# Editing a minibinder against a Bclasvirinae minor tail protein

The target, a minor tail protein from Bclasvirinae or possibly one domain of it: MTQPTTVQWGVRQEVPIIPEGEMPEQIPAPAPINYEGMTEEQVAEAEAQQAIDYAAWNAVMATWYQDVLALIAEHDEWWQYTVATFPDEATAREQLALTREANRDNAFVRSVDLVTAPVITWTVVE

The starting binder, 73 residues long: MNEDEFDLEELLELGKLAKQYKKMSKKEKRELKQRIQSFFAVMSPETYAYLKSSSGKYSNAFDELLKVLFFYP

Predicted structure:
């Protein structure tokens, strides 16, 4: 049995949209080193300090990441669907499998589903 | 924020270069560090979260970049 041509096929992903102001405080990464005019000793010192700064930044960001996970888990109302459409069922099913695999361990994708919707058609009234 | 192919493609390229870091010249090491620093400077919290939650090539590449910045002279 052939599928109706009056439907479109899609892959739906459920992702969190965090309202402005609810995102935990952002921690900017350390600025790039400007090497211009530096001696070898100054470069070594700057790079040593950068390693310390990036380690500290990553530790803070790891805590931030856990806080974000806890936050989105508490707010089902922030989770929204996005849909990518495809020409036919076979293509959509291929993309479904790829999207599920790509997001297998991704806590920011809560569901991945195969979906359909009617194709919208316009009727002349005048 | 969108983590589209532009950011992810650069991440993978930087990750490949990061694996070769020890074999680079001093100039090449500095240039790679600057590219990684610039990549991180524009990273959104959402991008950081995506990279930490992902498995496979993107997460692995991200970890290699952190190694260059944290642990390699």
């Amino acid at each position: 049995m052939t599928q109706p041509t009056t439907v479109q096929w899609g892959v739906r992903q459920e992702v969190p949209i965090i309202p402005e102001g609810e995102m935990p405080e952002q921690i900017p990464a350390p600025a790039p080193i400007n090497y211009e005019g530096m001696t070898e000793e100054q470069v070594a010192e700057a790079e040593a300090q950068q390693a310390i700064d990036y380690a500290a930044w990553n530790a803070v960001m790891a805590t931030w990441y856990q806080d974000v996970l806890a936050l989105i888990a508490e707010h089902d109302e922030w989770w929204q669907y996005t849909v990518a459409t495809f020409p036919d069922e076979a293509t959509a099913r291929e993309q479904l499998a790829l999207t599920r695999e790509a997001n297998r361990d991704n806590a920011f994708v809560r569901s991945v589903d195969l979906v359909t919707a009617p194709v919208i058609t316009w009727t002349v009234v005048e | 924020m969108n983590e589209d192919e532009f950011d992810l493609e650069e991440l993978l390229e930087l990750g490949k270069l990061a694996k070769q870091y020890k074999k680079m010249s001093k100039k090449e090491k500095r240039e790679l560090k600057q590219r990684i620093q610039s990549f991180f400077a524009v990273m959104s919290p959402e991008t950081y979260a995506y990279l930490k939650s992902s498995s496979g090539k993107y997460s692995n590449a991200f970890d290699e970049l952190l190694k260059v910045l944290f642990f390699y002279p």

The site ran along a helical stretch of the target with exposed aromatics (Y54, W57, W64, Y65). Y35, E40 and E47 lay toward one end, and a loop bearing D105, N106 and F108 lay toward the other. The binder met this surface mainly with its second, third and fourth helices.

Every structure and binding outcome here was computed, with none measured in an experiment. Each variant was built on and compared with the best design so far, called the reference.

## 1. L69I

L69I lowered predicted affinity relative to the starting design. Binder L69, in helix 4, had rested against target Y54, and the variant could not be docked with confidence. Isoleucine is equally hydrophobic but branches closer to the backbone, which may have suited the helix or the tyrosine ring less well.

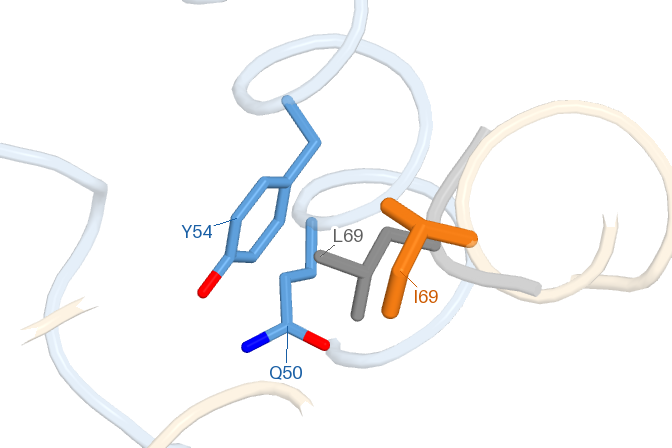
L69I beside target Q50 and Y54, with the old side chain gray, the new one orange and target residues blue. Dashes in these pictures mark polar contacts in a single prediction; the description keeps to bonds found in a majority of the models.

## 2. Y48I/K52R

Swapping in Y48I/K52R made the design a weaker predicted binder. In helix 3, Y48 had lain against target W57, M61 and W64 and hydrogen-bonded to N58, while K52 leaned on target Y65. No reliable pose emerged. Losing the broad tyrosine ring seems a likelier cause than exchanging one positive residue for another, but the edits were not separated.

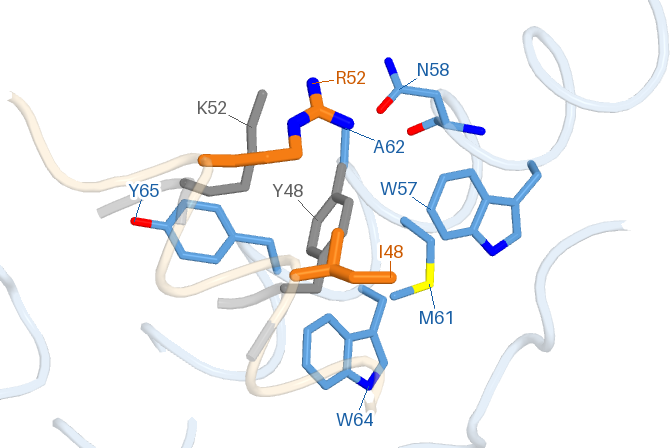
Y48I/K52R laid onto the earlier pose, near target W57, M61, W64 and Y65.

## 3. F40L/E46D/L69P

Against the reference, F40L/E46D/L69P ranked lower for predicted binding. Binder F40 had spanned target Y54 and W57, E46 had only grazed target M23, and L69 had touched Y54. The variant's placement was uncertain. Proline could have disrupted helix 4, though the smaller residue at 40 may also have contributed.

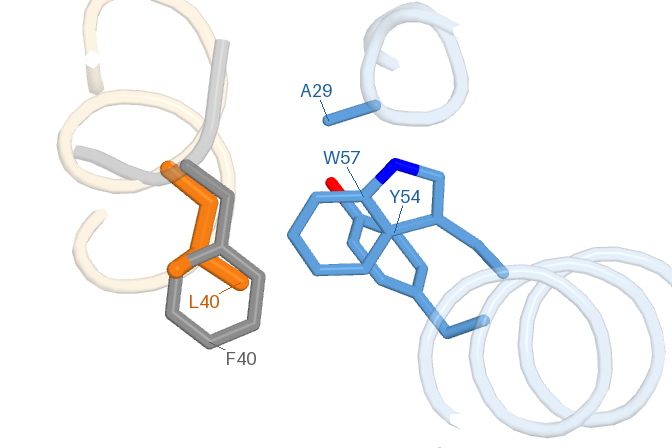
F40L with target A29, Y54 and W57.

## 4. A49I

A49I raised predicted affinity by a large margin. Binder A49, in helix 3, had touched target Y65 and F108, whereas isoleucine reached M23 and W64 while keeping F108. The larger side chain probably filled a hydrophobic hollow that alanine had left partly empty.

Its neighbours adjusted too. Binder Y48 gained target Y65 but gave up W57 and its hydrogen bond to N58, and binder S53 stopped packing against target N106. This variant became the reference.

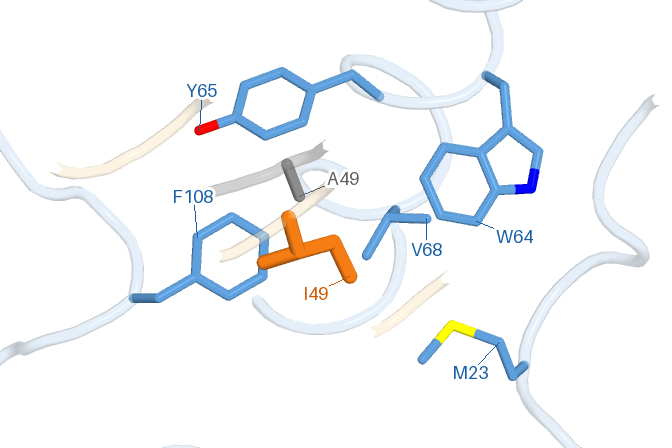
A49I among target M23, W64, Y65, V68 and F108.

## 5. A41P/I49M/L69I

With A41P/I49M/L69I, the design was predicted to bind much more weakly, and it had no dependable pose. Binder A41 had just brushed target A29 and P32, but proline there could have bent helix 2. Methionine replaced the compact I49 with a flexible chain, and L69I had already lost on its own. Any of them could have contributed.

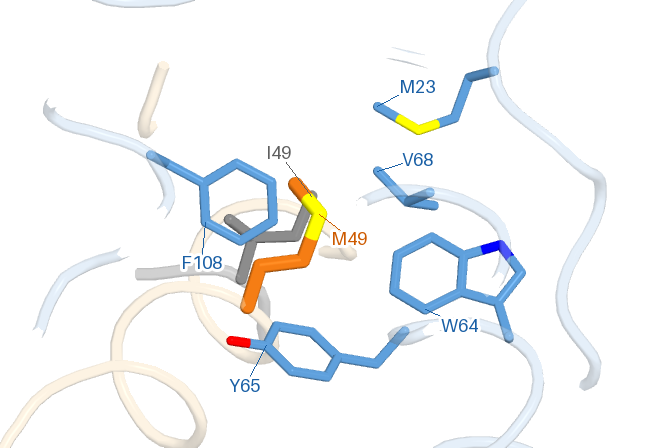
I49M with target M23, W64, Y65 and F108.

## 6. R30K/M43F/S53L

R30K/M43F/S53L ranked far below the reference for predicted binding. Binder R30 had lain along target Y35 and V43. The loop residue M43 had touched target W57 and made a backbone hydrogen bond to Q26, while S53 had hydrogen-bonded to target N106 and touched F108. Leucine cannot make that side-chain bond, and phenylalanine may have crowded W57, but without a credible pose neither idea could be checked.

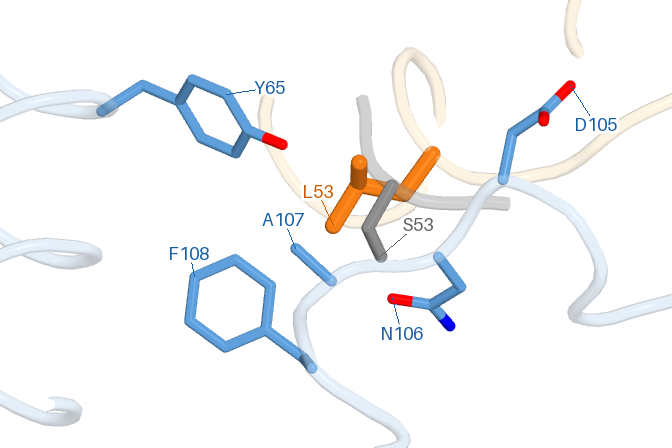
S53L near target Y65, D105, N106 and F108.

## 7. K33N/S38I/I49E

Predicted affinity fell sharply with K33N/S38I/I49E, and the complex was not modelled with confidence. Binder K33 had formed a salt bridge with target E47, which neutral asparagine cannot do, and S38 had hardly met target P32. I49E put a carboxylate where isoleucine had contacted target M23, W64 and F108. Burying that charge was probably costly, although it was not tested alone.

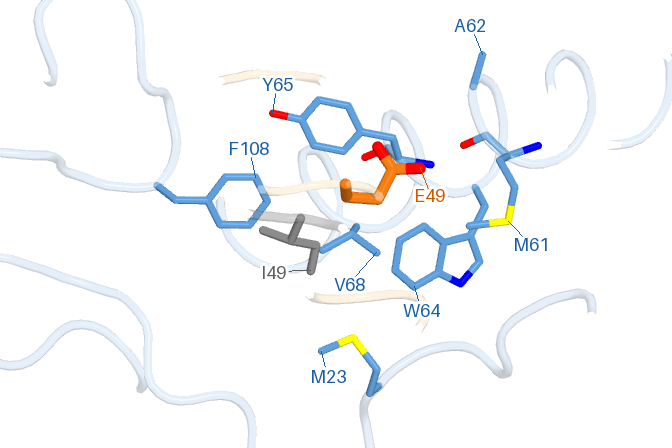
I49E laid onto the earlier pose, among target M23, W64, Y65 and F108.

## 8. F40S

Swapping in F40S gave a far weaker predicted binder, with no trustworthy pose. Binder F40, in helix 2, had packed against target Y54 and W57. A small polar serine offers little to either ring, so this single edit suggested that the position needed hydrophobic bulk.

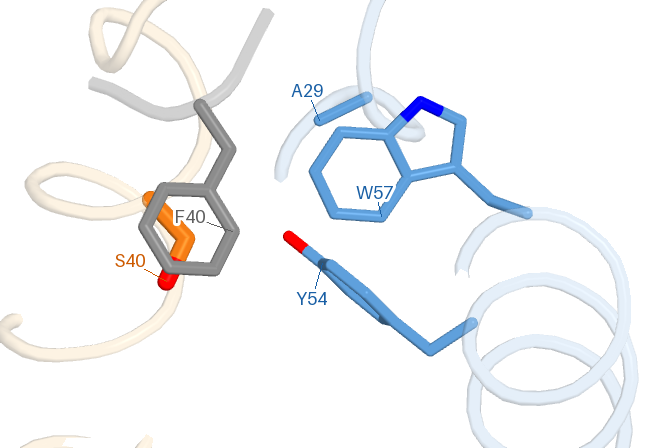
F40S with target A29, Y54 and W57.

## 9. S55R

S55R ranked about level with the reference for predicted binding. Serine, in a binder loop, had only skimmed target A102. Arginine packed against it and formed a backbone-to-backbone hydrogen bond, but also brought its positive charge near target R104. The gains and the repulsion may have cancelled, and the edit was not carried forward.

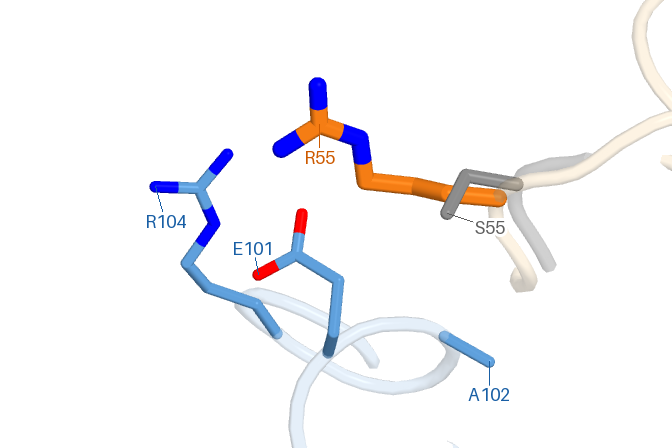
S55R beside target E101, A102 and R104.

## 10. M43L/P45N/Y48Q

M43L/P45N/Y48Q greatly reduced predicted affinity. Binder M43 had contacted target Q26 and W57, P45 had nestled against M23, Q26 and W64, and Y48 had covered M61, W64 and Y65. The variant found no convincing pose. Trading both rings for polar amides plausibly stripped much of the cover from this largely nonpolar patch, with the share of M43L unknown.

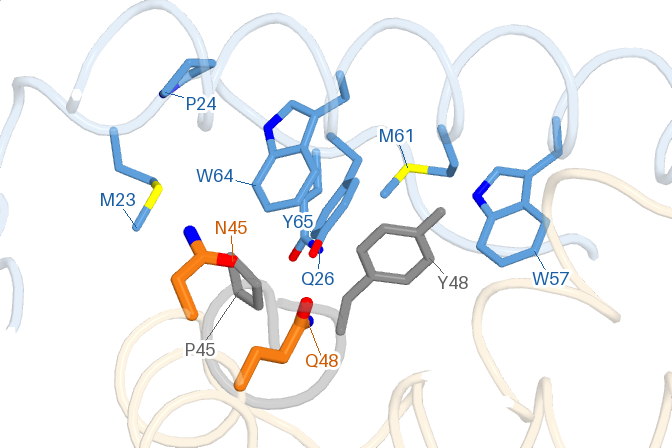
P45N/Y48Q near target M23, Q26, M61, W64 and Y65.

## 11. P45K/E46Y/S53L

P45K/E46Y/S53L left the design a weaker predicted binder, in a shifted pose. Binder K45 and L53 made no lasting target contact, so the proline's packing around W64 and the serine's contacts with N106 and F108 disappeared. Y46 made a backbone hydrogen bond to target Q26, where E46 had touched M23.

In helix 2, binder Q37 gained target I33 and Y35 but lost Y54, and A41 gained P32. Binder F40 lost target W57, and Q34 lost its bond to the I33 backbone. The new contacts apparently did not make up for those lost on the aromatic stretch.

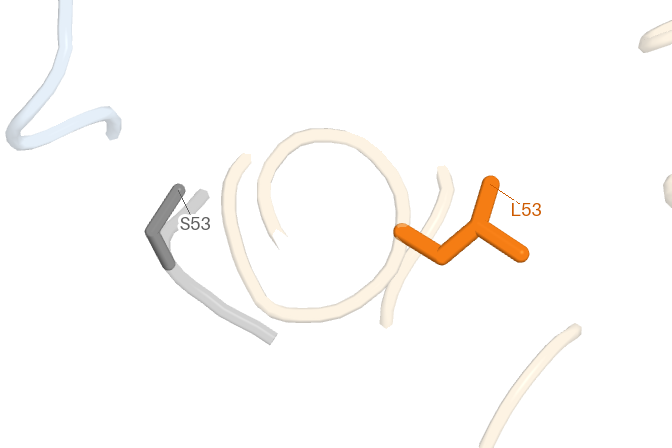
S53L with the old binder laid onto the new pose and no target residue close enough to be drawn.

## 12. A41I/I49V

Compared with the reference, A41I/I49V ranked far lower for predicted binding. Binder I41 packed against target P32, which alanine had scarcely reached. V49 kept target W64 and F108 and gained Y65, but lost M23. Binder M43 also came off target W57, and Y48 came off Y65. Valine may have been too short, or I41 may have nudged the binder outward, though these modest changes did not fully explain so large a drop.

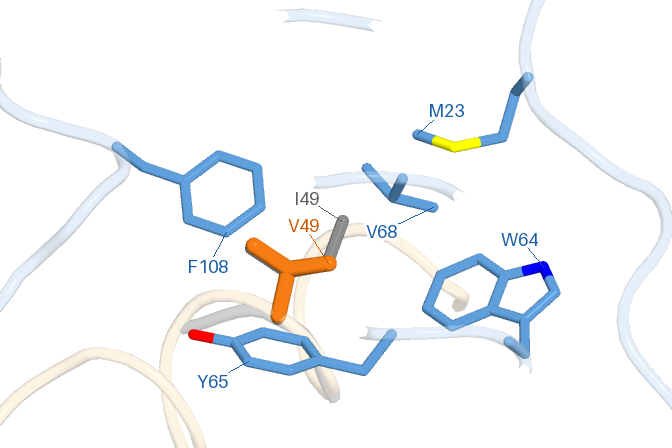
I49V among target M23, W64, Y65 and F108.

## 13. R30D/S38Y/K52L

Predicted affinity dropped steeply for R30D/S38Y/K52L, and its pose was unreliable. Aspartate replaced the long binder arginine that had lain on target Y35 and V43, putting negative charge near an already acidic region. S38Y added bulk at a marginal contact with target P32, and K52L shortened the side chain that had met target Y65. The charge reversal was a reasonable suspect, but only one of several.

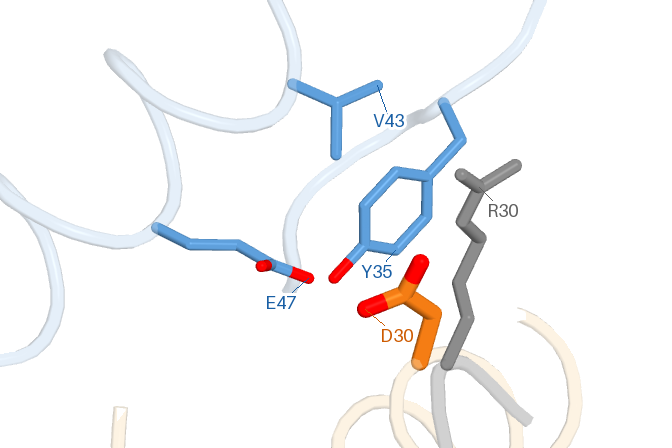
R30D laid onto the earlier pose, near target Y35, V43 and E47.

## 14. R30L/K33R/A41G

Introducing R30L/K33R/A41G produced a much weaker predicted binder that could not be placed with confidence. All these edits lay in helix 2. Leucine removed the charge and reach of R30 at target Y35 and V43, while R33 could in principle have kept the salt bridge to target E47. Glycine, at a position only lightly touching the target, may have loosened the helix.

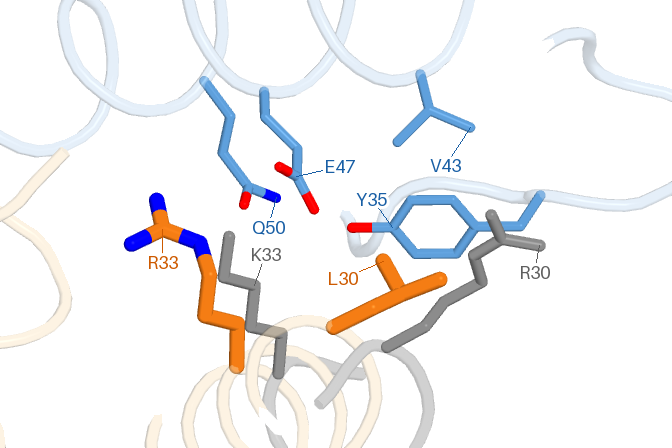
R30L/K33R with target Y35, V43, E47 and Q50.

## 15. M24L/I49L

M24L/I49L ranked well below the reference for predicted binding, a large loss that left no clear pose. Binder M24 sat in a loop without any consistent target contact, whereas I49 had met target M23, W64 and F108. That pointed toward the shape of residue 49, since leucine has the same size but different branching. An effect of M24L on the binder's fold could not be excluded.

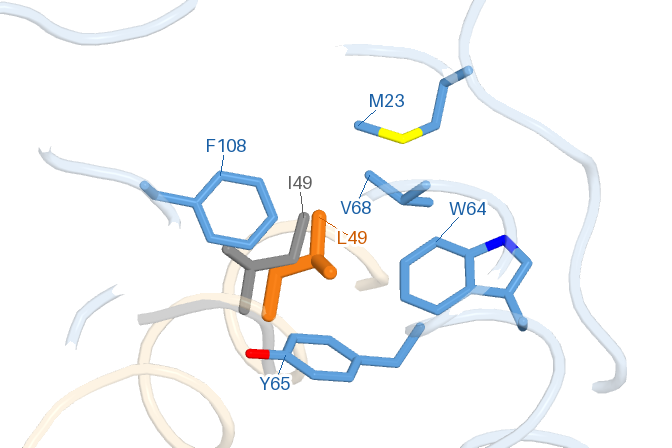
I49L among target M23, W64, Y65 and F108.

## 16. M43G

M43G caused a large fall in predicted affinity, and the docking became uncertain. Binder M43, between helices 2 and 3, had packed against target W57 and hydrogen-bonded to Q26 through its backbone. Glycine removed the packing side chain and probably made the loop too flexible to hold that bond.

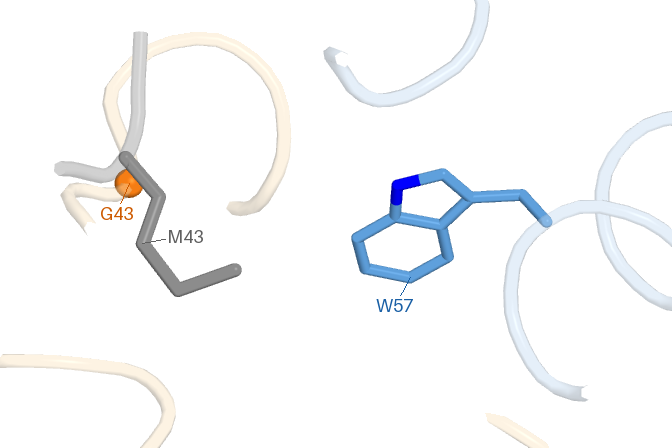
M43G beside target W57.

## 17. I36M/F70M

Swapping in I36M/F70M made the design a stronger predicted binder. Neither residue at binder position 36 touched the target consistently, and M70, in helix 4, met the same target Y54, A55 and N58 as F70 had. The contacts therefore did not explain the gain. Methionine may have fitted more comfortably at the interface or within the binder. Both edits went into the new reference.

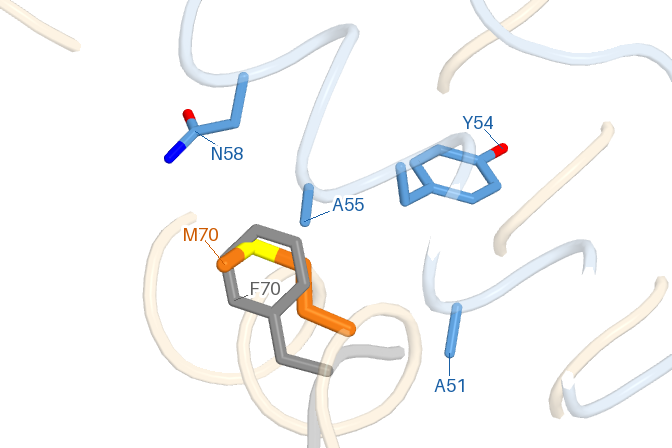
F70M with target A51, Y54, A55 and N58.

## 18. F40I/S53G/S55R

Against that reference, F40I/S53G/S55R ranked higher for predicted binding. Binder I40 stayed hydrophobic and kept target W57, though it lost Y54. G53 gave up the serine's hydrogen bond to target N106 and packing on F108, only brushing the nearby surface. R55 again engaged target A102 and sat near R104, but this time it also formed a salt bridge with D105.

Binder I49 gained target Y65, while R30 lost V43, and Q37 lost P32 and its bond to the I33 backbone. Since S55R alone had been neutral in an earlier background, glycine may have let the arginine settle closer to D105. No variant isolated that effect, and all three edits were kept.

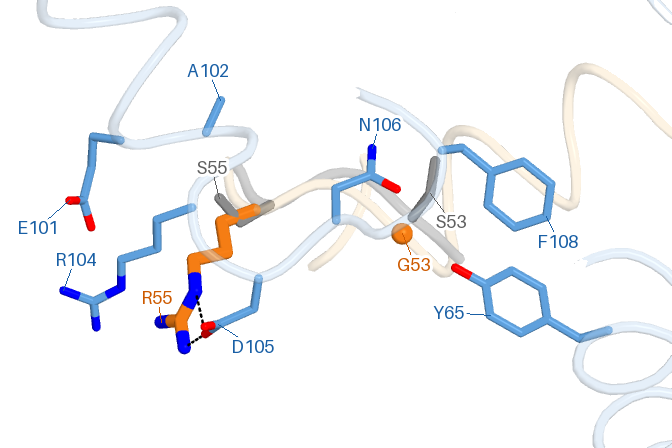
S53G/S55R near target Y65, A102, R104, D105 and N106.

## What this target wants from a binder

The best design overall carried I36M/F40I/A49I/S53G/S55R/F70M. It ranked far above the start for predicted binding and had a confidently modelled interface.

Its sequence: MNEDEFDLEELLELGKLAKQYKKMSKKEKRELKQRMQSFIAVMSPETYIYLKGSRGKYSNAFDELLKVLMFYP

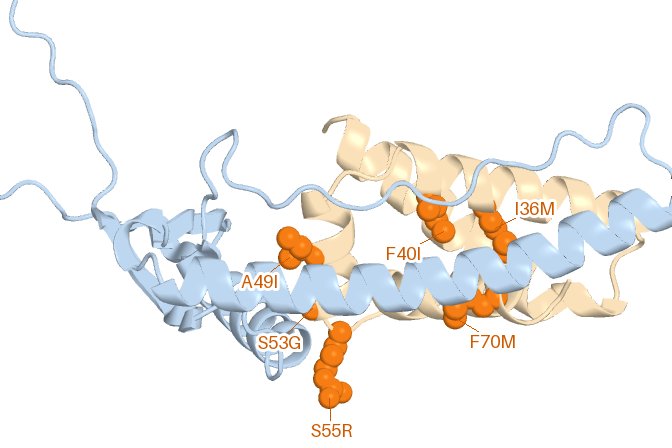
The final complex, with the target pale blue, the binder pale orange and side chains that differ from the start as orange spheres.

The predictions favored close hydrophobic cover of the target's aromatic stretch. The clearest case was isoleucine at binder position 49, against target W64, Y65 and F108. Variants with methionine, valine, leucine or glutamate there all lost, though each carried other edits. Binder P45 and Y48 covered the adjoining target M23, M61 and W64, with K52 on Y65. Near target W57, the models favored a sizeable hydrophobe at binder position 40 (phenylalanine or isoleucine) and methionine at 43. Binder L69 and M70 covered target Y54.

At the edges, the best model used long polar side chains: binder R30 on target Y35, Q37 hydrogen-bonded to target Q50, and R55 paired with target D105. That last pairing appeared alongside glycine at 53, a position where the favored designs all had a small residue.

The predictions argued most directly against serine at binder position 40, glycine at 43 and isoleucine at 69. Less directly, they disfavored polar or charged replacements at 45, 48 and 49, leucine at 53, replacing R30, and new prolines within the helices.